Substitutions in an antibody Fv against a PqqD family protein

The target was a PqqD family protein from a Verrucomicrobiota bacterium, possibly a single domain of it: MTMDSIVVAGNDQVTTDLDGETIGLQMANGIYFNLNPVGTSVWKLIQEPRKVRRIYEELINEYTVQPEVCERDLLALLQQLAEAQLVIVES

The starting Fv, with VH and VL each numbered sequentially, was: VH: EVQLVESGGGLVRPGRSLRLSCTVSGFTVSDYEMSWVRQAPGKGLEWISFIRNKLFGGTKEYAASVKGRFTISRDDSKNIAYLQMNSLKTEDTAVYYCTRYNLLEVGVLAYLYIDVWGQGTTVTVSS VL: DIQMTQSPSSLSASVGDRVTITCRTSQDISKLLAWYQQKPGKAPKLLIFDASKLQTGVPSRFSGSGSGTVFTLTISSLQPEDFAAYYCQQFRKLPWTFGQGTRLEIK

Structure prediction before any mutation:
Amino acid sequence: MTMDSIVVAGNDQVTTDLDGETIGLQMANGIYFNLNPVGTSVWKLIQEPRKVRRIYEELINEYTVQPEVCERDLLALLQQLAEAQLVIVES
Amino acid sequence: EVQLVESGGGLVRPGRSLRLSCTVSGFTVSDYEMSWVRQAPGKGLEWISFIRNKLFGGTKEYAASVKGRFTISRDDSKNIAYLQMNSLKTEDTAVYYCTRYNLLEVGVLAYLYIDVWGQGTTVTVSS
Amino acid sequence: DIQMTQSPSSLSASVGDRVTITCRTSQDISKLLAWYQQKPGKAPKLLIFDASKLQTGVPSRFSGSGSGTVFTLTISSLQPEDFAAYYCQQFRKLPWTFGQGTRLEIK
């Protein structure tokens, strides 16, 4: 997973919005996920294929965060979701 | 104290129906994933059905061996889970266990596991 | 479906022995595996979840290890109450299949 990777949300998830956070499940396995408000913004952006760098640019524009922290945390989140097959890495 | 107590088992003829009940105490049934697991005489364990918590609409899953014949459900007002078993076959003879799931949280992810079992109720399907 | 194969199918051992039971899976299940103990005529009881985490109230002589496709349950010093059947179960992919069981008997 790099800043030049293209990511998209996987299929067969069901999600609900609760107080600006996302709670979701993968229909085929015993895995749930819970995203805070920043993670919810990421999840919404990847409902269509997105380059990680573009997601990062949106987050930096929307939130007051240190650039290096944002990059690290974004990559860590996407990697965790990809390992759980909740995110697909294209190219 | 968390408890699951199954009831409704018995002797029935093939083609007939039974409804099993799982009465719970110590927790709210709609907040948890629940399942039924069965064990034929002298055999191992078989997961057969699953109902998700109310937050996800109580969606249901079934093993191929029972799909179309069995229906899992719950009555939140009575704090009871059910298994409706239709078109029973001799192969359905087993002890039926009600189970509760818990979640292990790791980062943004959470993983299901069964943490509590009932004592079981016996269903015998015989001509 | 993910097939779960336990070995051995049965085992005789003496009190105080170290016992190891293996569960092999037909697909990578990460750590999404639990172990259960079942005494004759009784319901199963959870021992280990997430491959290695000990359930509350389970004696520390029980331990679990493994990831991917090979998992072990170990009893470090066998006690009389440990003679039972043992089952593994995966939670990676529906249907959530069990192993066929391992019967542990007194020698």

All structures and outcomes here are computational predictions, not laboratory measurements.

The first variant combined VH Glu33 to Trp, VH Arg52 to Trp and VH Gly107 to Gln. Its predicted binding fell far below that of the starting design. VH Glu33 had hydrogen-bonded to the target's Tyr32, VH Arg52 had lain against target Leu25 and Met27, and VH Gly107 had only grazed target Gln80. The variant could not be placed reliably on the target. Two bulky indoles may have crowded the site, but no single substitution could be blamed, and the starting design remained the current lead.

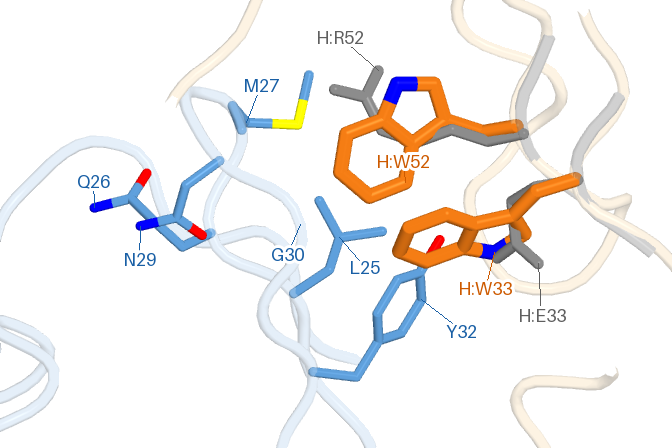
VH Arg52 to Trp and VH Glu33 to Trp, laid onto the earlier pose near target Leu25, Met27 and Tyr32, with old side chains gray, new ones orange and target residues blue. The close-ups each come from a single predicted structure, whose polar contacts are dashed; the text goes by what most predictions agree on, which may be fewer bonds.

For VH Val106 to Gln, the predicted outcome against the current lead was a wash. This CDR-H3 valine had made a hydrogen bond from its backbone to target Gln80, whereas the glutamine only brushed that residue. The bond appeared dispensable, and the substitution was not kept.

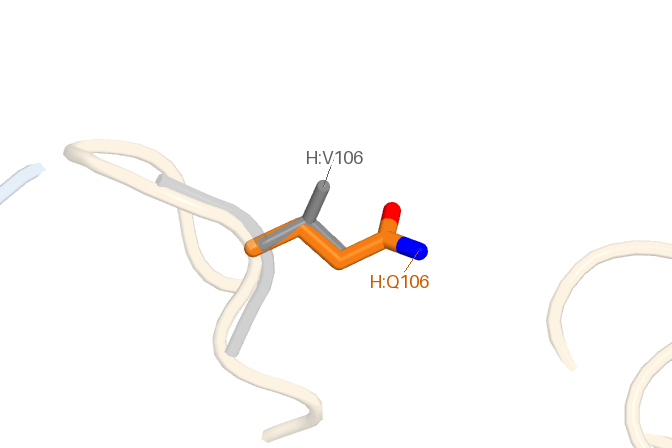
VH Val106 to Gln, with no target residue close enough to be drawn.

Following VH Arg52 to Thr, VH Gly107 to Lys and VH Ala110 to Tyr, predicted binding was reduced. The threonine still touched target Leu25 and Met27 but lacked the arginine's hydrogen bond to the Met27 backbone. The lysine settled against target Gln80, and the tyrosine kept the backbone bond to target Tyr32 while adding packing along Tyr32, Phe33 and Asn34. VL Phe91, meanwhile, lost its backbone bond to target Gly30. The contacts did not single out a cause, and all three substitutions were dropped.

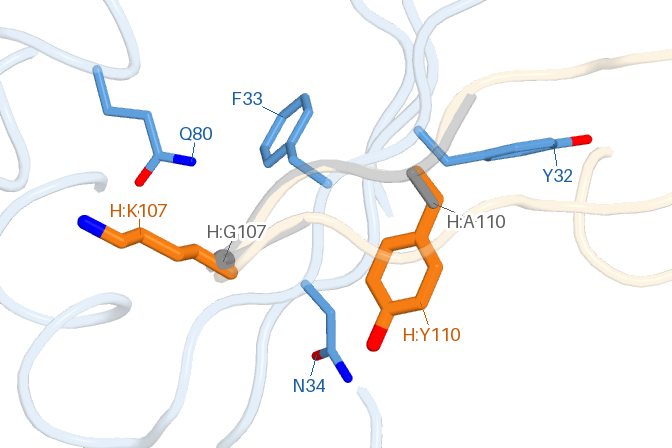
VH Ala110 to Tyr and VH Gly107 to Lys, with target Tyr32, Phe33, Asn34 and Gln80.

A variant carrying VH Phe56 to Val, VH Val108 to Thr and VL Arg92 to Ser was predicted to underperform the current lead by a wide margin. VH Phe56 had covered target Val14, Ile23, Gly24, Leu25 and Tyr32. VH Val108 had paired its backbone with target Asn34 and packed against Leu35 and Leu77, while VL Arg92 had made only glancing contacts. No dependable pose emerged. A hydroxyl between those leucines could be costly, though that substitution was not tested alone. The lead stood.

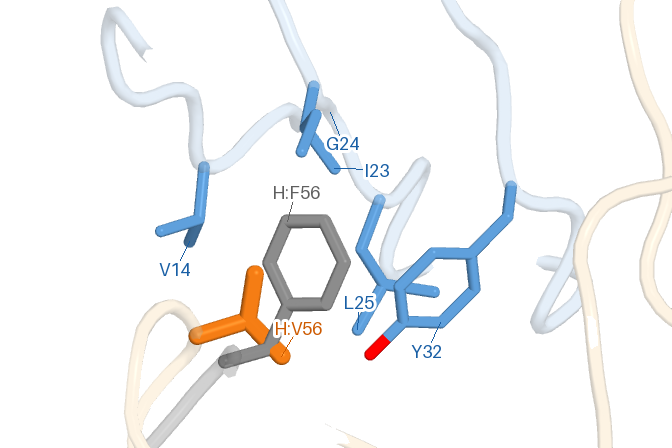
VH Phe56 to Val, with target Val14, Ile23, Gly24, Leu25 and Tyr32.

VH Arg52 to Phe gave a predicted gain over the current lead. The ring kept this CDR-H2 position against target Leu25 and Met27, giving up the hydrogen bond to the Met27 backbone. Nearby, VH Asn53 gained a hydrogen bond to target Tyr32 and VH Thr59 came against Met27, although VH Leu112 and VL Phe91 lost their backbone bonds to target Gly30. An uncharged ring probably suited this greasy patch better than a guanidinium group, which is costly to strip of water. The variant became the lead.

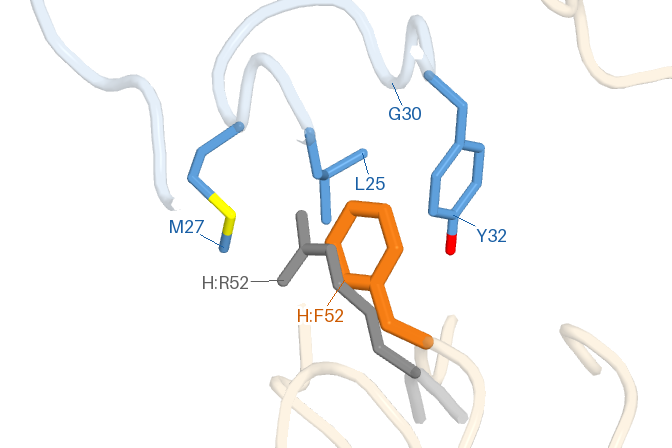
VH Arg52 to Phe, with target Leu25, Met27, Gly30 and Tyr32.

With VH Asn53 to Pro, VH Ala110 to Met and VH Leu112 to Ser, predicted binding was enhanced. The proline replaced the hydrogen bond to target Tyr32 with packing, while the serine largely withdrew from target Gly30 and Tyr32. The methionine preserved the backbone bond to Tyr32 and extended along target Tyr32, Phe33 and Asn34. VL Leu94 lost its backbone bond to target Ala28. The added nonpolar coverage was a plausible benefit, but tyrosine at VH 110 had reached the same residues in a losing combination, so the credit belonged to the set. All three were carried forward.

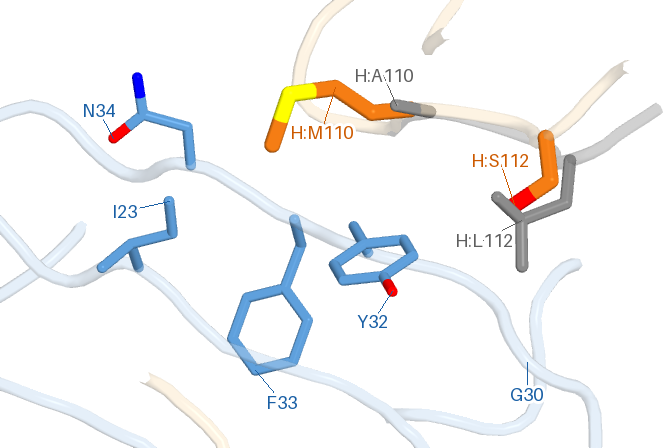
VH Ala110 to Met and VH Leu112 to Ser, with target Ile23, Gly30, Tyr32, Phe33 and Asn34.

The VL Lys93 to Gly variant was predicted to outperform the current lead. Both residues merely skimmed target Asn29, so direct contacts did not explain the improvement. Glycine permits backbone angles that other residues disfavor and may have let CDR-L3 sit more comfortably against the target loop. This variant became the lead.

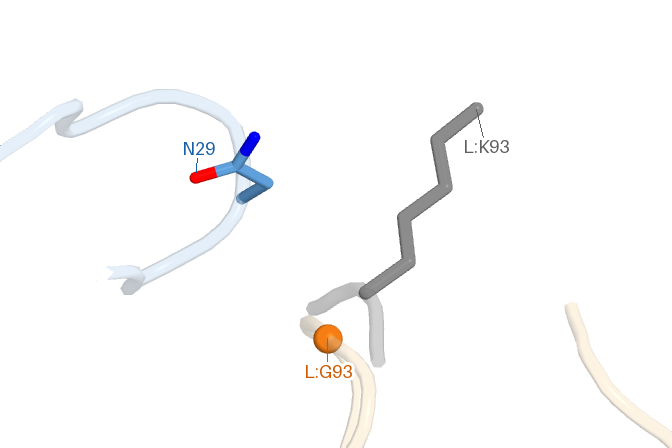
VL Lys93 to Gly, beside target Asn29.

Against that lead, VH Phe52 to Met came out as a predicted loss. The phenylalanine had spanned target Leu25, Met27 and Gly30, whereas the methionine touched Leu25 and Tyr32. VL Leu94 also lost the backbone bond to target Asn29 that it made in the lead, and new CDR-H3 contacts with target Gln80 did not compensate. Hydrophobicity alone seemed insufficient, with the broad, rigid ring fitting this loop better. Phenylalanine stayed.

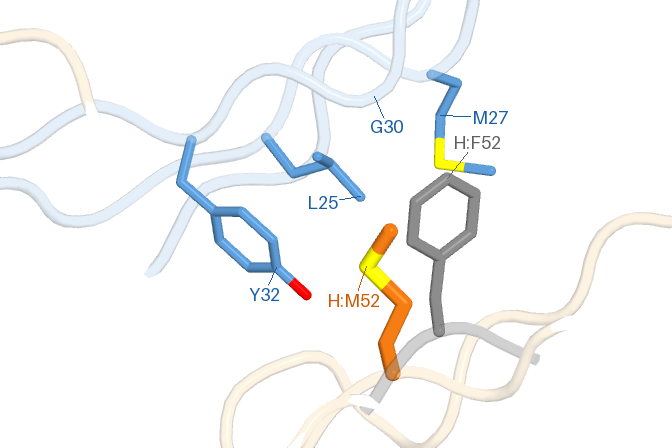
VH Phe52 to Met, with target Leu25, Met27, Gly30 and Tyr32.

Following VH Phe56 to Leu, predicted binding was essentially unaltered. Leucine no longer reached target Val14 but still covered Ile23, Gly24, Leu25 and Tyr32. VH Phe52 picked up packing on target Tyr32 as VH Glu33 lost it. An aliphatic side chain apparently served this patch about as well as a ring, and the lead was retained.

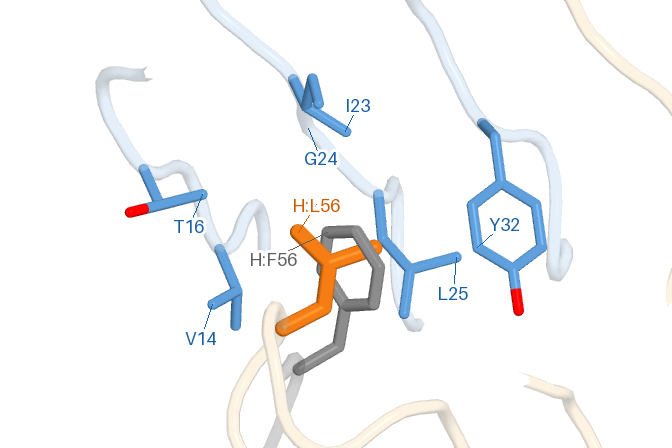
VH Phe56 to Leu, with target Val14, Thr16, Ile23, Gly24, Leu25 and Tyr32.

The variant with VH Leu55 to Phe, VH Tyr111 to Arg and VL Leu94 to Met trailed the current lead badly in predicted binding. The phenylalanine rested on target Thr16 as the leucine had. The arginine, however, made no stable contact where the tyrosine had packed on target Ile31, and VH Leu109 also came off Ile31. The methionine still touched target Asn29 but lost the backbone bond to it and the packing on Gly30. Uncovering Ile31 and loosening the loop were both plausible costs, and the set was discarded.

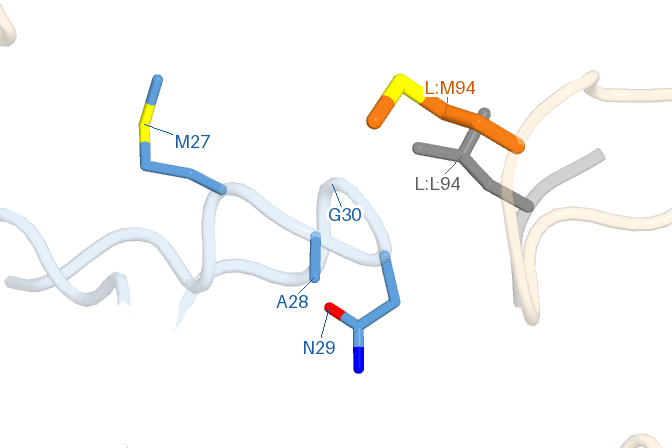
VL Leu94 to Met, with target Met27, Ala28, Asn29 and Gly30.

VL Arg92 to Lys was predicted to be a wash relative to the current lead. The arginine had hydrogen-bonded to the backbone of target Glu83, while the lysine only grazed target Ile31. That bond seemed to be worth little, at least with the positive charge preserved. Arginine was kept.

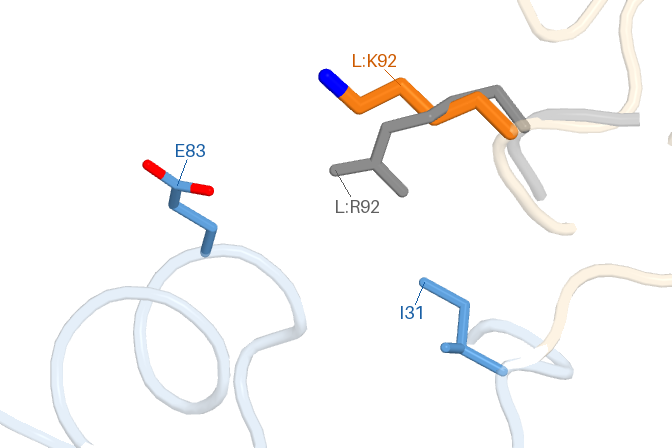
VL Arg92 to Lys, with target Ile31 and Glu83.

After VH Leu103 to Tyr, predicted binding stayed about the same. Both side chains packed against target Tyr32, and the phenol found no additional partner. This CDR-H3 position appeared to accept either shape, and the lead did not change.

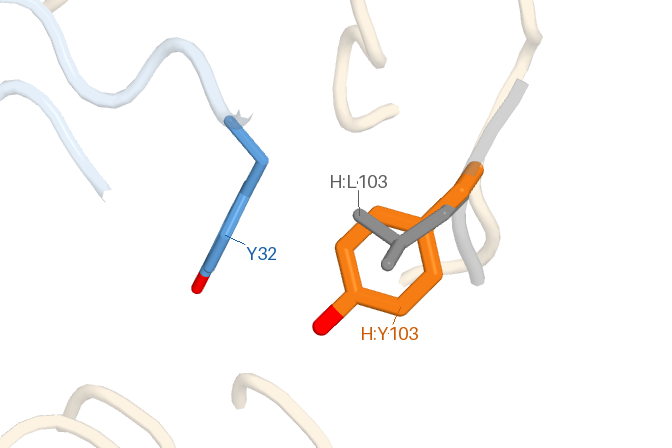
VH Leu103 to Tyr, beside target Tyr32.

A variant combining VH Phe52 to Leu, VH Pro53 to Tyr and VL Arg92 to Asn was predicted to bind far less well than the current lead. The leucine held target Leu25 but let go of Met27 and Gly30. The tyrosine packed on target Tyr32, which the proline only brushed in the lead, and the asparagine lacked the bond to target Glu83. The backbone bond between VL Leu94 and target Asn29 disappeared too. The pattern resembled that of methionine at VH 52, although the other substitutions may have contributed. None was kept.

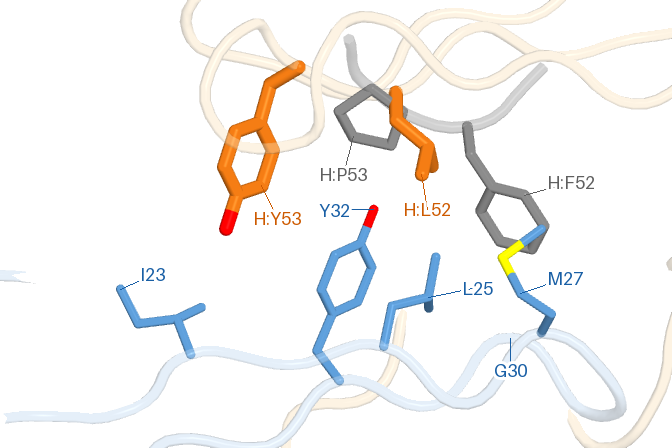
VH Phe52 to Leu and VH Pro53 to Tyr, with target Ile23, Leu25, Met27, Gly30 and Tyr32.

For VH Leu55 to Asp, the prediction showed neither gain nor loss against the current lead. The leucine's packing on target Thr16 gave way to a faint contact with target Val14. Tolerance of a charge suggested an exposed position on the rim of the interface. Leucine remained.

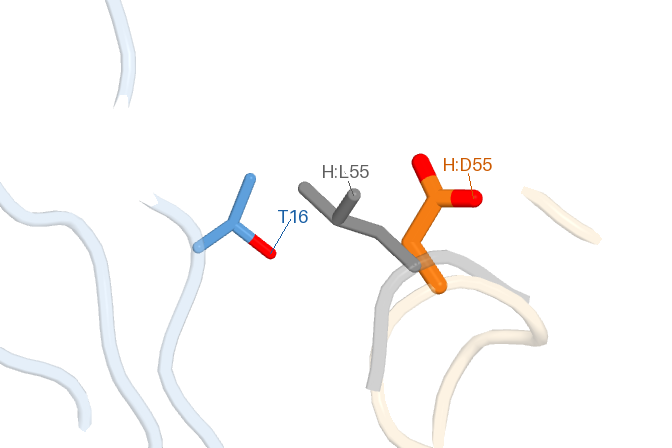
VH Leu55 to Asp, near target Thr16.

Following VL Leu94 to Trp, predicted binding was weakened. The tryptophan hydrogen-bonded to the backbone at target Met27 and Ala28 and packed on Ala28 and Asn29. It gave up the leucine's backbone bond to Asn29 and its packing on Gly30, and VL Arg92 lost its bond to target Glu83. The leucine's particular fit to this loop probably mattered more than the new bonds, and the substitution was rejected.

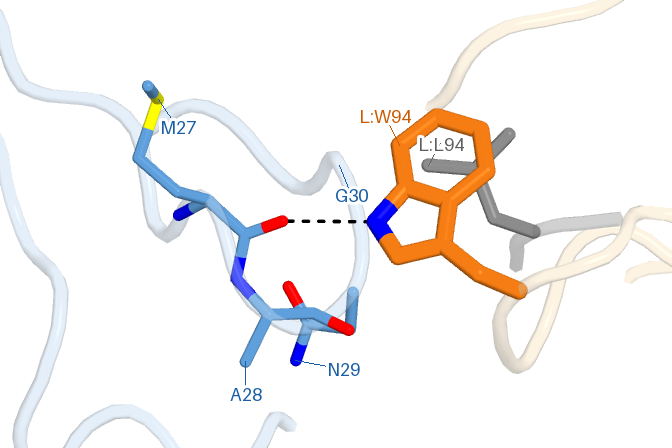
VL Leu94 to Trp, with target Met27, Ala28, Asn29 and Gly30.

The VH Thr59 to Val variant paralleled the current lead in predicted binding. These similarly shaped side chains both rested on target Met27, suggesting that the hydroxyl neither helped nor hindered. Threonine was retained.

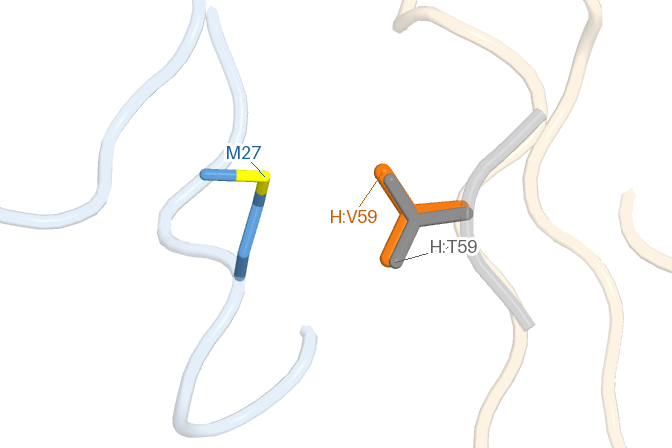
VH Thr59 to Val, beside target Met27.

VH Phe56 to Val, this time alone, was a predicted wash against the current lead. Valine touched only target Leu25 and Tyr32, but VH Leu55 came against target Ile23 and VH Phe52 against Tyr32, perhaps making up the difference. The earlier collapse involving this substitution may therefore have come from its companions or from the different background. The lead stood.

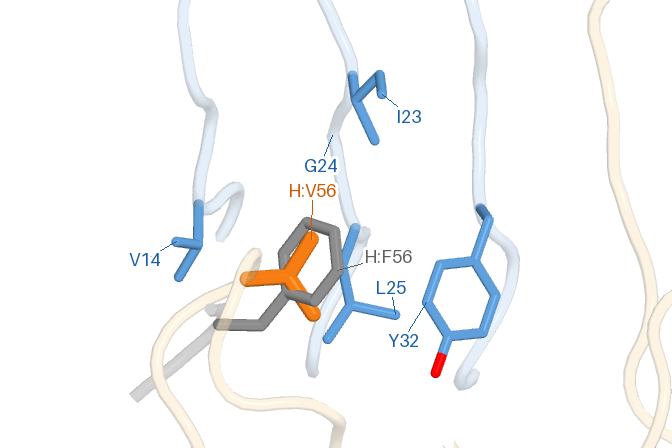
VH Phe56 to Val, with target Val14, Ile23, Gly24, Leu25 and Tyr32.

The best design overall carried VH Arg52 to Phe, VH Asn53 to Pro, VH Ala110 to Met, VH Leu112 to Ser and VL Lys93 to Gly. It was predicted to bind far better than the starting Fv, with a confidently modelled interface. Its sequence was: VH: EVQLVESGGGLVRPGRSLRLSCTVSGFTVSDYEMSWVRQAPGKGLEWISFIFPKLFGGTKEYAASVKGRFTISRDDSKNIAYLQMNSLKTEDTAVYYCTRYNLLEVGVLMYSYIDVWGQGTTVTVSS VL: DIQMTQSPSSLSASVGDRVTITCRTSQDISKLLAWYQQKPGKAPKLLIFDASKLQTGVPSRFSGSGSGTVFTLTISSLQPEDFAAYYCQQFRGLPWTFGQGTRLEIK

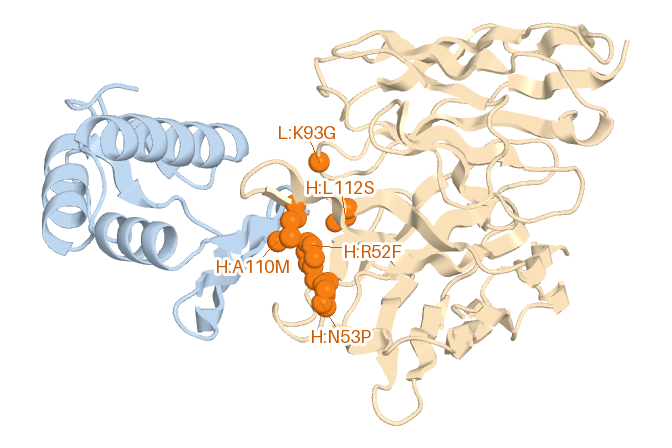
The whole final complex, with the target pale blue, the Fv pale orange and the side chains that differ from the start as orange spheres.

Taken together, the predictions favored a binder that paired its backbone with the target and surrounded those bonds with well-fitted nonpolar side chains. In CDR-H3, VH Val108 and VH Met110 bonded to the backbone of target Asn34 and Tyr32, with the valine against target Leu35 and Leu77 and the methionine along Tyr32 to Asn34. VH Leu109 and VH Tyr111 covered target Ile31, and VH Glu33 hydrogen-bonded to target Tyr32. The clearest preferences lay around the target loop running from Met27 toward Gly30: phenylalanine at VH 52, glycine rather than lysine at VL 93, and leucine at VL 94 with its backbone bonded to target Asn29. VH Pro53, VH Met110 and VH Ser112 were supported only as a group.

The predictions were indifferent among phenylalanine, leucine and valine at VH 56, and to the single substitutions tried at VH 55, 59, 103 and 106 and VL 92. They disfavored arginine or methionine at VH 52 and tryptophan at VL 94. On the weaker evidence of combined substitutions, they also argued against tryptophans at VH 33 and 52, threonine or leucine at VH 52, a polar residue at VH 108 and a charge at VH 111.